Interviewer: The target is a gamma carbonic anhydrase family protein from Actinomycetota.

Target sequence: MPIYALGDLVPDIDSSAYIHPEAVVIGNVTIGSESSVWACAVLRGDDGVISVGNRSNVQDGAVIHTTPIYATTIGDNCTIGHLAHLEGCTIEDGALVGTASVVLHDARVQSGALVGANAVVTGGTVVPPGQWL

Starting minibinder: MSRAEEIKEQAEELVEKARRLAEESGEPPDKHRFIAAENLQDHVERNPEGYEKLPYDEIEELLDGLFQ

Backbone model:
């Protein structure tokens, strides 16, 4: 099974969510209803929480971590593209994070915004709705 | 037809493909591909100016990503 406890930190995954057999979900991770995590994606919540809301998708090879200070929060109806790297950031409802992009700690991708493929959203950056990087 | 209208049509076709496959298979992966396609369609519809400017290869990646 691709779902692992980290000591007392046990993933809390809604029964309607789909976790691909080749994905890896470790520790302090919550995943809401009808969300999906695809092949080779890794969600590792060891220092802080990773939360994924409802109807969101984490595509192939995406890697999601936290930092000790910053949780990683993905809202509802979000798309986390192939090979994206998220670390300690907030992805608001309906946002799209493009293929192979990087979103670093304390960054905020606001509702409906898009991070373009291969973009780097440096720490503390706000990507407003209707903007593209 | 504008580029934004073309992309909207492509997103609609993606959703219809995903719906049909989910109905035919009845399996969880296809249901969730359908949900992901709906998210992409909604994003396209809410952001026509953005998609008008997006590089063509990036649009193709978004449209094909869950079925490749």
């Amino acid at each position: 099974m691709p779902i692992y406890a980290l000591g007392d930190l046990v993933p809390d995954i809604d029964s309607s969510a789909y976790i691909h057999p080749e994905a890896v979900v470790i520790g302090n991770v919550t995943i809401g209803s009808e969300s999906s995590v695809w092949a080779c994606a890794v969600l590792r919540g060891d220092d802080g929480v990773i939360s994924v809301g409802n109807r969101s998708n984490v595509q192939d090879g995406a890697v999601i971590h936290t930092t000790p200070i910053y949780a990683t929060t993905i809202g509802d109806n979000c798309t986390i593209g192939h090979l994206a790297h998220l670390e300690g950031c907030t992805i608001e409802d309906g946002a799209l994070v493009g293929t192979a992009s990087v979103v670093l700690h304390d960054a905020r991708v606001q509702s409906g915004a898009l991070v373009g493929a291969n973009a780097v959203v440096t720490g503390g950056t706000v990507v407003p709705p209707g903007q593209w990087l | 037809m504008s580029r934004a209208e073309e992309i909207k049509e492509q997103a609609e076709e993606l959703v219809e493909k995903a719906r049909r496959l989910a109905e035919e298979s009845g399996e969880p992966p296809d249901k969730h591909r359908f949900i992901a396609a709906e998210n992409l369609q909604d994003h396209v519809e809410r952001n026509p100016e953005g998609y008008e400017k997006l590089p063509y290869d990036e649009i193709e990646e978004l449209l094909d990503g869950l079925f490749q």

All structures and binding outcomes here are computed, and none has been measured.

The first round is His43→Asn + Leu62→Lys. Binder His43 lies against target Leu96 and Leu114 and hydrogen-bonds to the backbone of Gly112 and Ala113, while binder Leu62 also touches Leu96. What is the expected outcome, taking the starting design as the reference?

Designer: Binding is likely much impaired, and no reliable complex emerges. Polar groups may suit this leucine patch poorly, but the two substitutions cannot be judged separately.

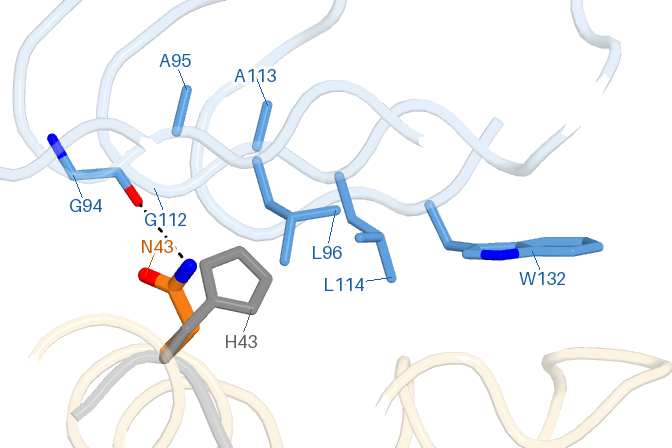
His43→Asn near target Leu96, Gly112, Ala113 and Leu114, with the old side chain gray, the new one orange and target residues blue. Dashes in these pictures mark polar contacts in a single prediction; the text follows the consensus of the predictions, so the two can differ.

Interviewer: Binder His32 hydrogen-bonds to the target backbone at Ser16 and Glu34 and contacts Tyr18, Ser36 and Trp38, among others. Binder Arg33 also meets Trp38. Would His32→Asp + Arg33→Met hold the target more firmly?

Designer: No, far less firmly by prediction, with no dependable placement. Aspartate may be repelled by target Glu34, although methionine could share the blame.

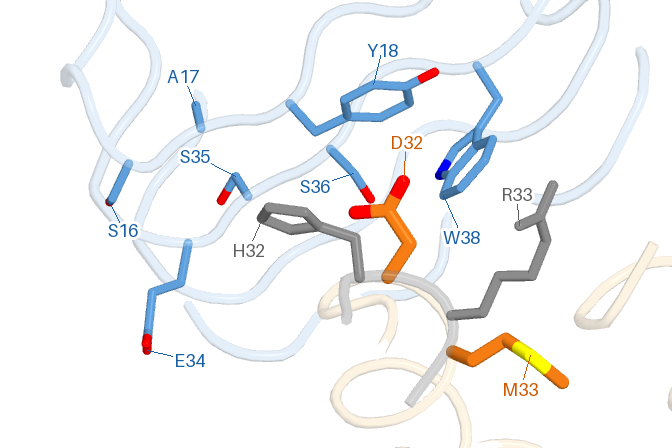
His32→Asp + Arg33→Met, overlaid on the reference pose near target Tyr18, Glu34 and Trp38.

Interviewer: Binder Glu38 forms a salt bridge with target Arg55. Does Glu38→Asp give the target a stronger partner?

Designer: No, a weaker one is predicted. The bridge survives, but binder Asn39 loses its hydrogen bond to target Asn77. The shorter acid may shift the helix to reach its partner.

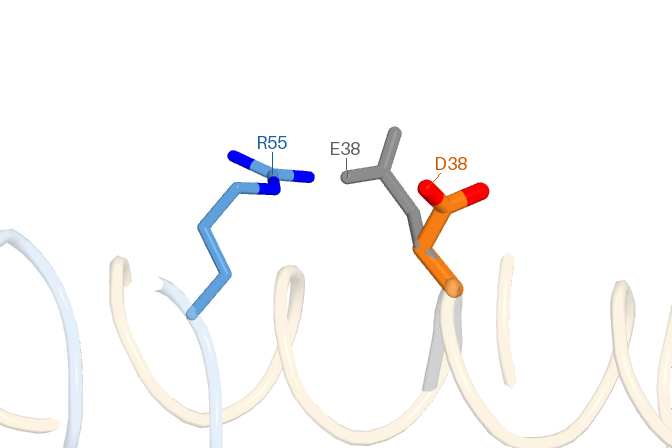
Glu38→Asp beside target Arg55.

Interviewer: Binder Leu40 only grazes target Leu96, which binder Leu62 rests against. Is Leu40→Gly + Leu62→Met a stronger binder?

Designer: No, it is expected to be much weaker, and its placement is uncertain. Glycine may loosen the second helix, though methionine's effect is not isolated.

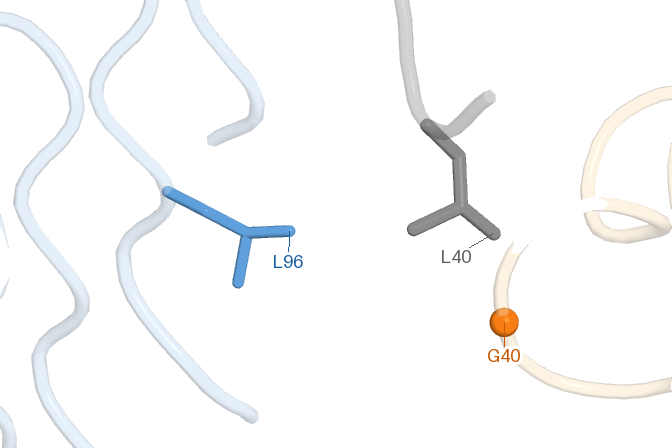
Leu40→Gly, overlaid on the reference pose near target Leu96.

Interviewer: Binder Arg33 lies against target Trp38. Does Arg33→Phe improve binding, or is it a liability?

Designer: It is a large predicted liability. Phenylalanine still meets Trp38, but binder Glu58 loses its hydrogen bond to the backbone of target Ala117. A rigid ring may fit less readily than flexible arginine and tilt the binder.

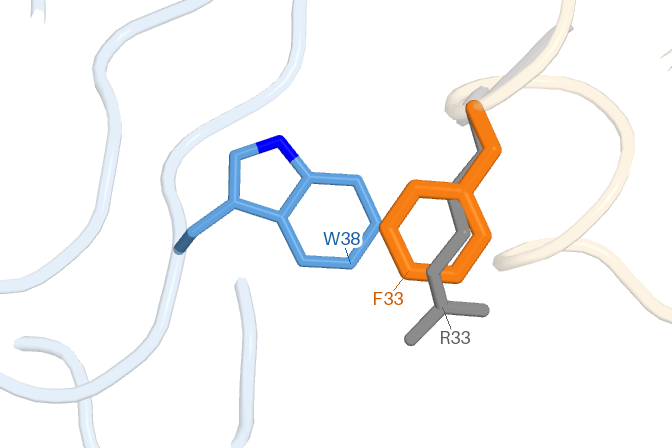
Arg33→Phe beside target Trp38.

Interviewer: Binder Tyr51, in the third helix, just brushes target Leu96, Leu114 and Trp132. Is Tyr51→Trp worse at binding than the reference?

Designer: No, it is predicted to be better and becomes the reference. Tryptophan settles onto both leucines, probably because its larger ring reaches across the hydrophobic patch. That apparently outweighs losing the contacts of binder Pro28 with target Tyr18 and binder Leu54 with target Trp132.

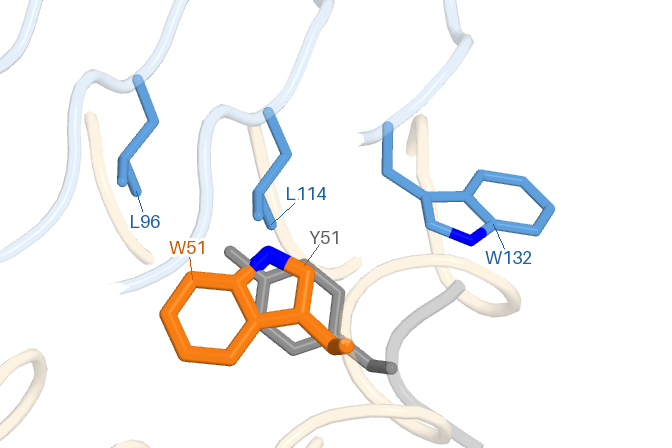
Tyr51→Trp among target Leu96, Leu114 and Trp132.

Interviewer: Binder Glu58, in the fourth helix, touches target Gly116 and Ala117 and hydrogen-bonds to the latter's backbone. What do you expect of Glu58→Thr?

Designer: Binding is likely severely impaired, with no trustworthy bound arrangement. Threonine is probably too short to reach that backbone.

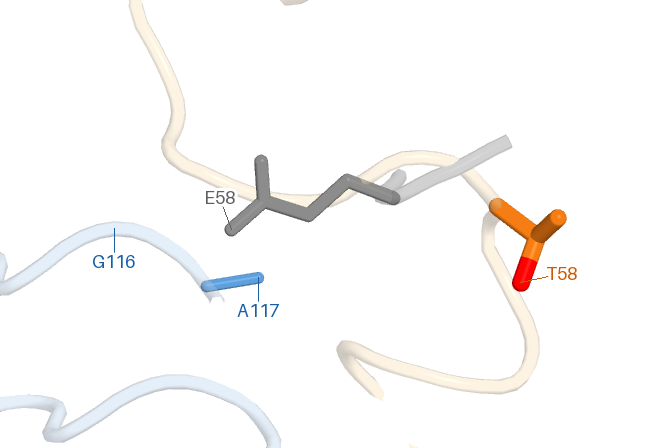
Glu58→Thr, overlaid on the reference pose near target Gly116 and Ala117.

Interviewer: Binder Glu49 leans on target Trp132. Would Glu49→Asp grip more firmly?

Designer: No, about as firmly in the model, so the reference stays. Aspartate makes no lasting target contact, and binder His32 loses touch with target Trp38. Those contacts seem dispensable.

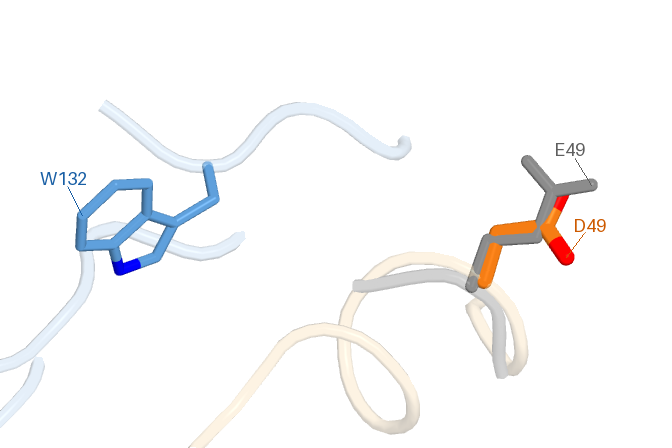
Glu49→Asp near target Trp132.

Interviewer: Binder Gly50 has only glancing contact with target Leu114 and Trp132. Does Gly50→Val make a stronger partner?

Designer: No, a far weaker one is predicted, without a reliable docking position. A branched side chain may crowd this spot or disturb a backbone shape that glycine allows.

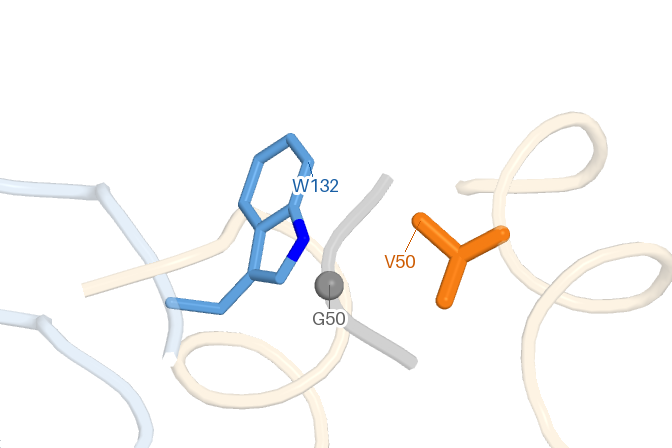
Gly50→Val, overlaid on the reference pose near target Trp132.

Interviewer: In the current reference, binder Leu40 sits against target Thr79. Is Leu40→Ile a stronger binder?

Designer: No, it is expected to bind about as well, and leucine stays. Isoleucine only skims target Thr79 and Leu96, suggesting that a close fit there is not essential.

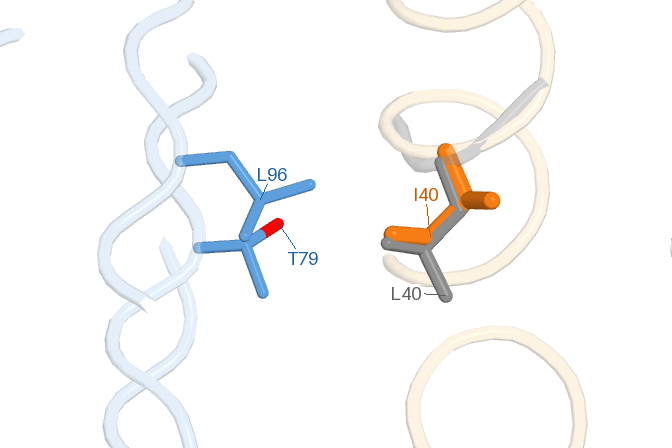
Leu40→Ile near target Thr79 and Leu96.

Interviewer: Back to binder Glu58, which contacts target Gly116 and Ala117. Is Glu58→Arg an improvement or a liability?

Designer: A predicted liability. Arginine finds no consistent partner on the target. As with threonine, the likely problem is losing an acceptor that reaches the Ala117 backbone: arginine has length, but its side chain donates hydrogen bonds.

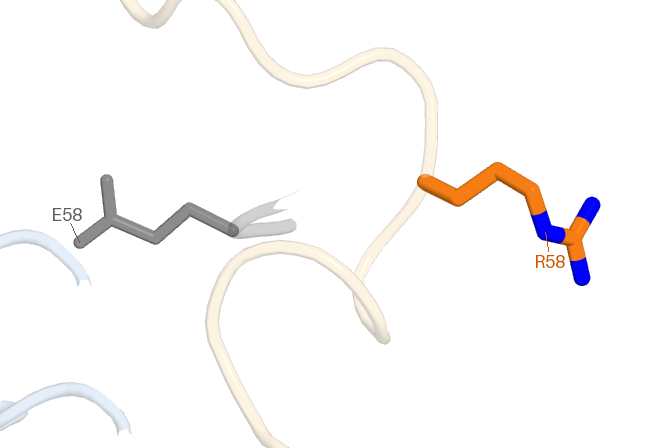
Glu58→Arg, with the old binder overlaid on the new pose and no target residue near enough to draw.

Interviewer: Binder Leu40 and Leu62 touch target Thr79 and Leu96, respectively. Is Leu40→Lys + Leu62→Ile worse than the reference?

Designer: Yes, predicted binding is much worse, and no convincing complex forms. Lysine may put a charge where a hydrophobic group belongs. However, every round changing binder Leu62 so far fares badly, so isoleucine could also be responsible.

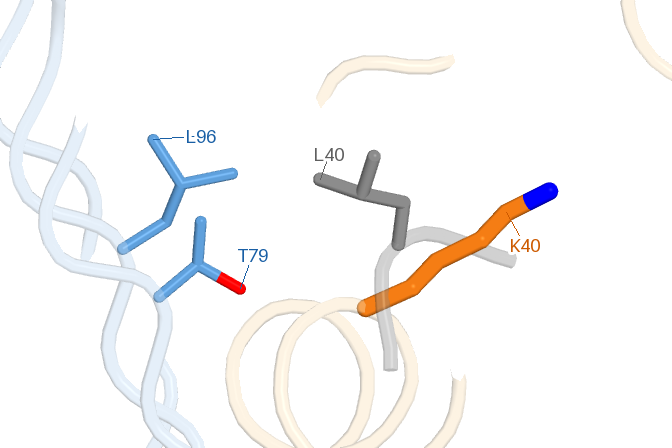
Leu40→Lys, overlaid on the reference pose near target Thr79 and Leu96.

Interviewer: Binder Ala36 meets target Asn57, and binder Glu61 meets target Thr99. What is the outlook for Ala36→Ser + Glu61→Gln?

Designer: Binding is likely greatly impaired, with no dependable placement. Serine favors helices less than alanine, and glutamine removes a charge, but the contacts do not explain so large an effect.

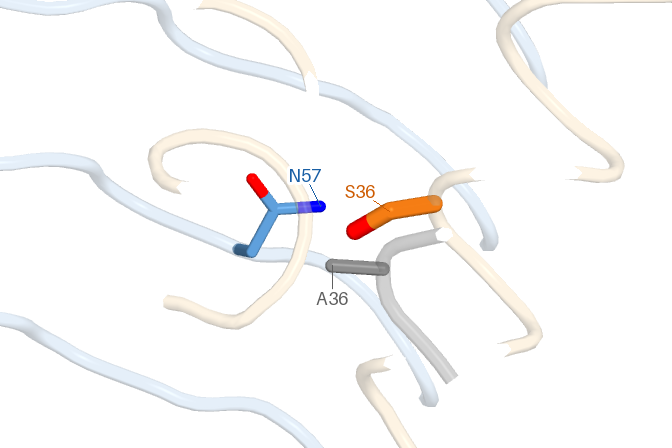
Ala36→Ser, overlaid on the reference pose near target Asn57.

Interviewer: Binder His43 now rests on target Ala95, Leu96 and Leu114, still bonding to the backbone of Gly112 and Ala113. Would His43→Lys hold on more firmly?

Designer: No, far less firmly by prediction. Lysine bonds instead to the backbone of target Asn77 and touches Gly94 and Leu96. Binder Glu38 loses its salt bridge, and binder His32 and Asn47 lose bonds to the target backbone at Glu34 and Gly112. Histidine's flat, polar ring probably helps align the whole interface.

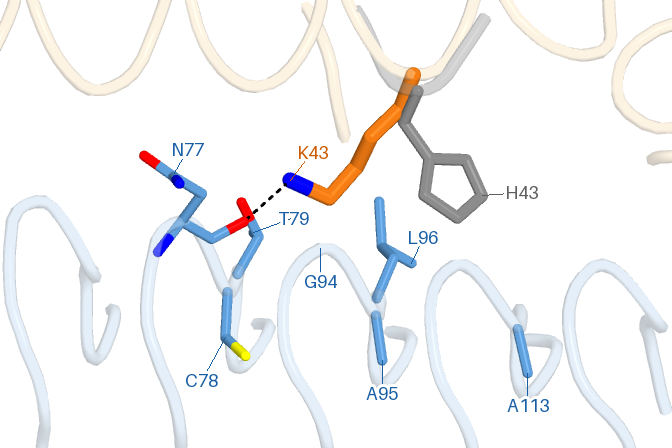
His43→Lys among target Asn77, Gly94, Leu96 and Ala113.

Interviewer: Binder Pro29 contacts target Tyr18 and Trp38, while binder Trp51 covers target Leu96 and Leu114. Does Pro29→Tyr + Trp51→Leu give the target a stronger partner?

Designer: No, a much weaker one is expected. Tyrosine keeps both contacts and adds target His20, but leucine has no stable contact. Binder His43 trades its backbone bonds for bonds to target Thr79 and Gly94, and binder Arg33 leaves target Trp38. Losing the large ring plausibly hurts, though tyrosine's bulk may also displace the binder.

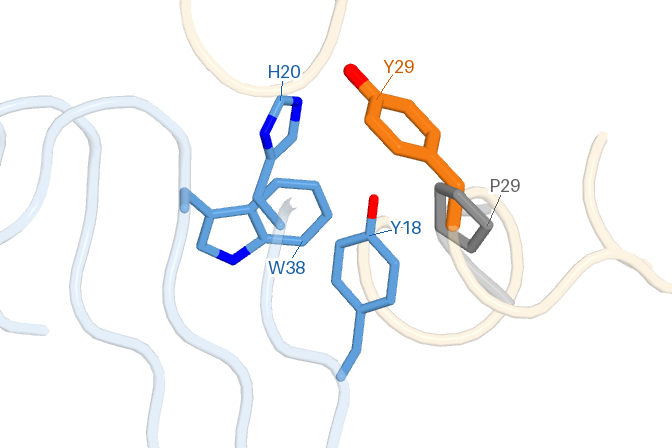
Pro29→Tyr beside target Tyr18, His20 and Trp38.

Interviewer: Binder Ala36 touches target Asn57, and binder Arg46 grazes target Gly94, Ser111 and Gly112. Is Ala36→Val + Arg46→Glu a stronger binder?

Designer: No, it is modelled as far weaker and cannot be placed with confidence. Valine's branching may strain the helix, or the charge reversal may be unfavorable; this round cannot distinguish them.

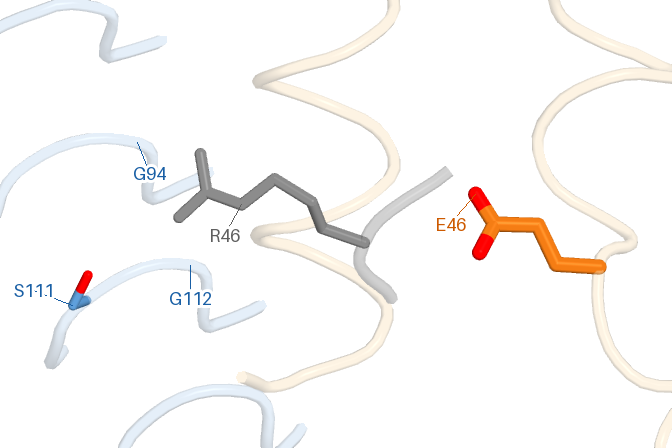
Arg46→Glu, overlaid on the reference pose near target Gly94, Ser111 and Gly112.

Interviewer: Binder Pro29 sits on target Tyr18 and Trp38, and binder Lys53 on target Trp132. Does Pro29→Ala + Lys53→Arg improve binding, or is it a liability?

Designer: It improves predicted binding, and both substitutions enter the reference. Each position keeps its partners, and binder Asn47 gains contact with target Gly130. Alanine may let the helix settle, and arginine's flat charged group may suit the tryptophan ring, but neither can be credited alone.

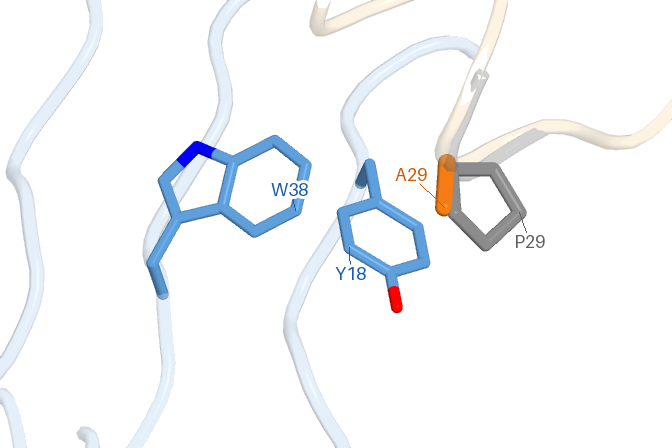
Pro29→Ala beside target Tyr18 and Trp38.

Interviewer: Binder Ala36 still meets target Asn57, and binder Arg46 now hydrogen-bonds to target Ser111. Is Ala36→Met + Arg46→Met worse than the reference?

Designer: No, their predicted binding is comparable, so the reference stays. Binder Met36 reaches target Trp38, Asn57 and Gln59, binder Met46 touches target Gly112, and binder Pro28 regains target Tyr18. But the Ser111 bond goes, binder Gly65 loses its bond to target His82, and binder Leu66 leaves target Trp38 and Gln59. The gains and losses appear to cancel.

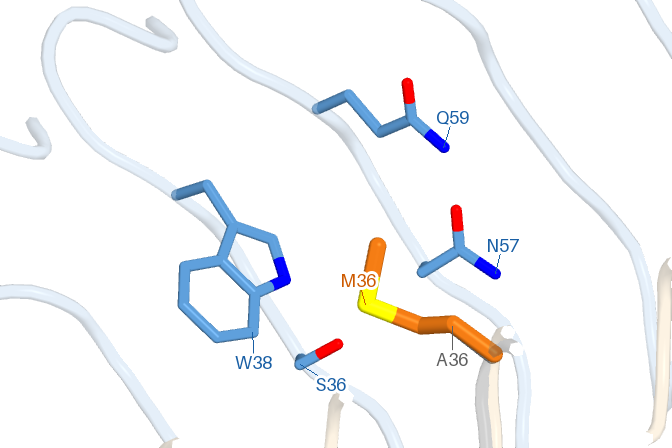
Ala36→Met among target Ser36, Trp38, Asn57 and Gln59.

Interviewer: Which design is best overall?

Designer: The one carrying Pro29→Ala + Tyr51→Trp + Lys53→Arg. It is predicted to bind far better than the start, with a confidently modelled interface.

Final sequence: MSRAEEIKEQAEELVEKARRLAEESGEPADKHRFIAAENLQDHVERNPEGWERLPYDEIEELLDGLFQ

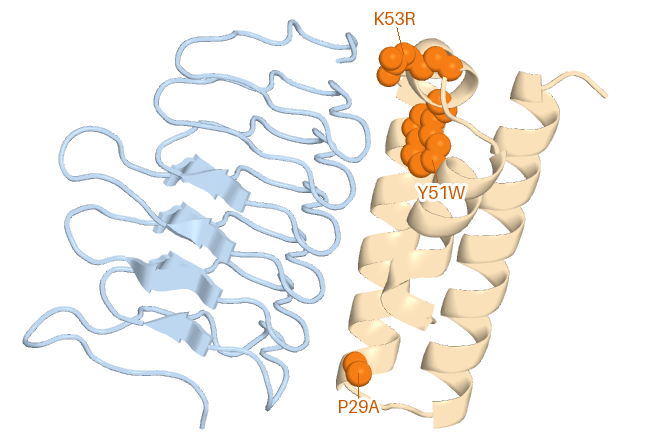
The final complex, with the target pale blue, the binder pale orange and side chains that differ from the start as orange spheres.

Interviewer: What does this target want from a binder?

Designer: The predictions favor covering the hydrophobic patch at target Leu96 and Leu114 while hydrogen-bonding to nearby loop backbone. On the binder, that means a large aromatic at 51, histidine at 43 and glutamate at 58, with Leu62 alongside. Around target Tyr18 and Trp38, they favor keeping binder His32 and Arg33. Alanine at binder position 29 is favored jointly with arginine at 53, which faces target Trp132. Opposite target Arg55, the longer acid is preferred at binder position 38.

They tolerate aspartate at binder position 49, isoleucine at 40, and methionines at 36 and 46 together, without gain. They argue against phenylalanine at 33, lysine at 43, valine in place of Gly50, and threonine or arginine at 58. Removing hydrophobic side chains at 40 or 62 also looks risky, though that evidence comes only from paired substitutions.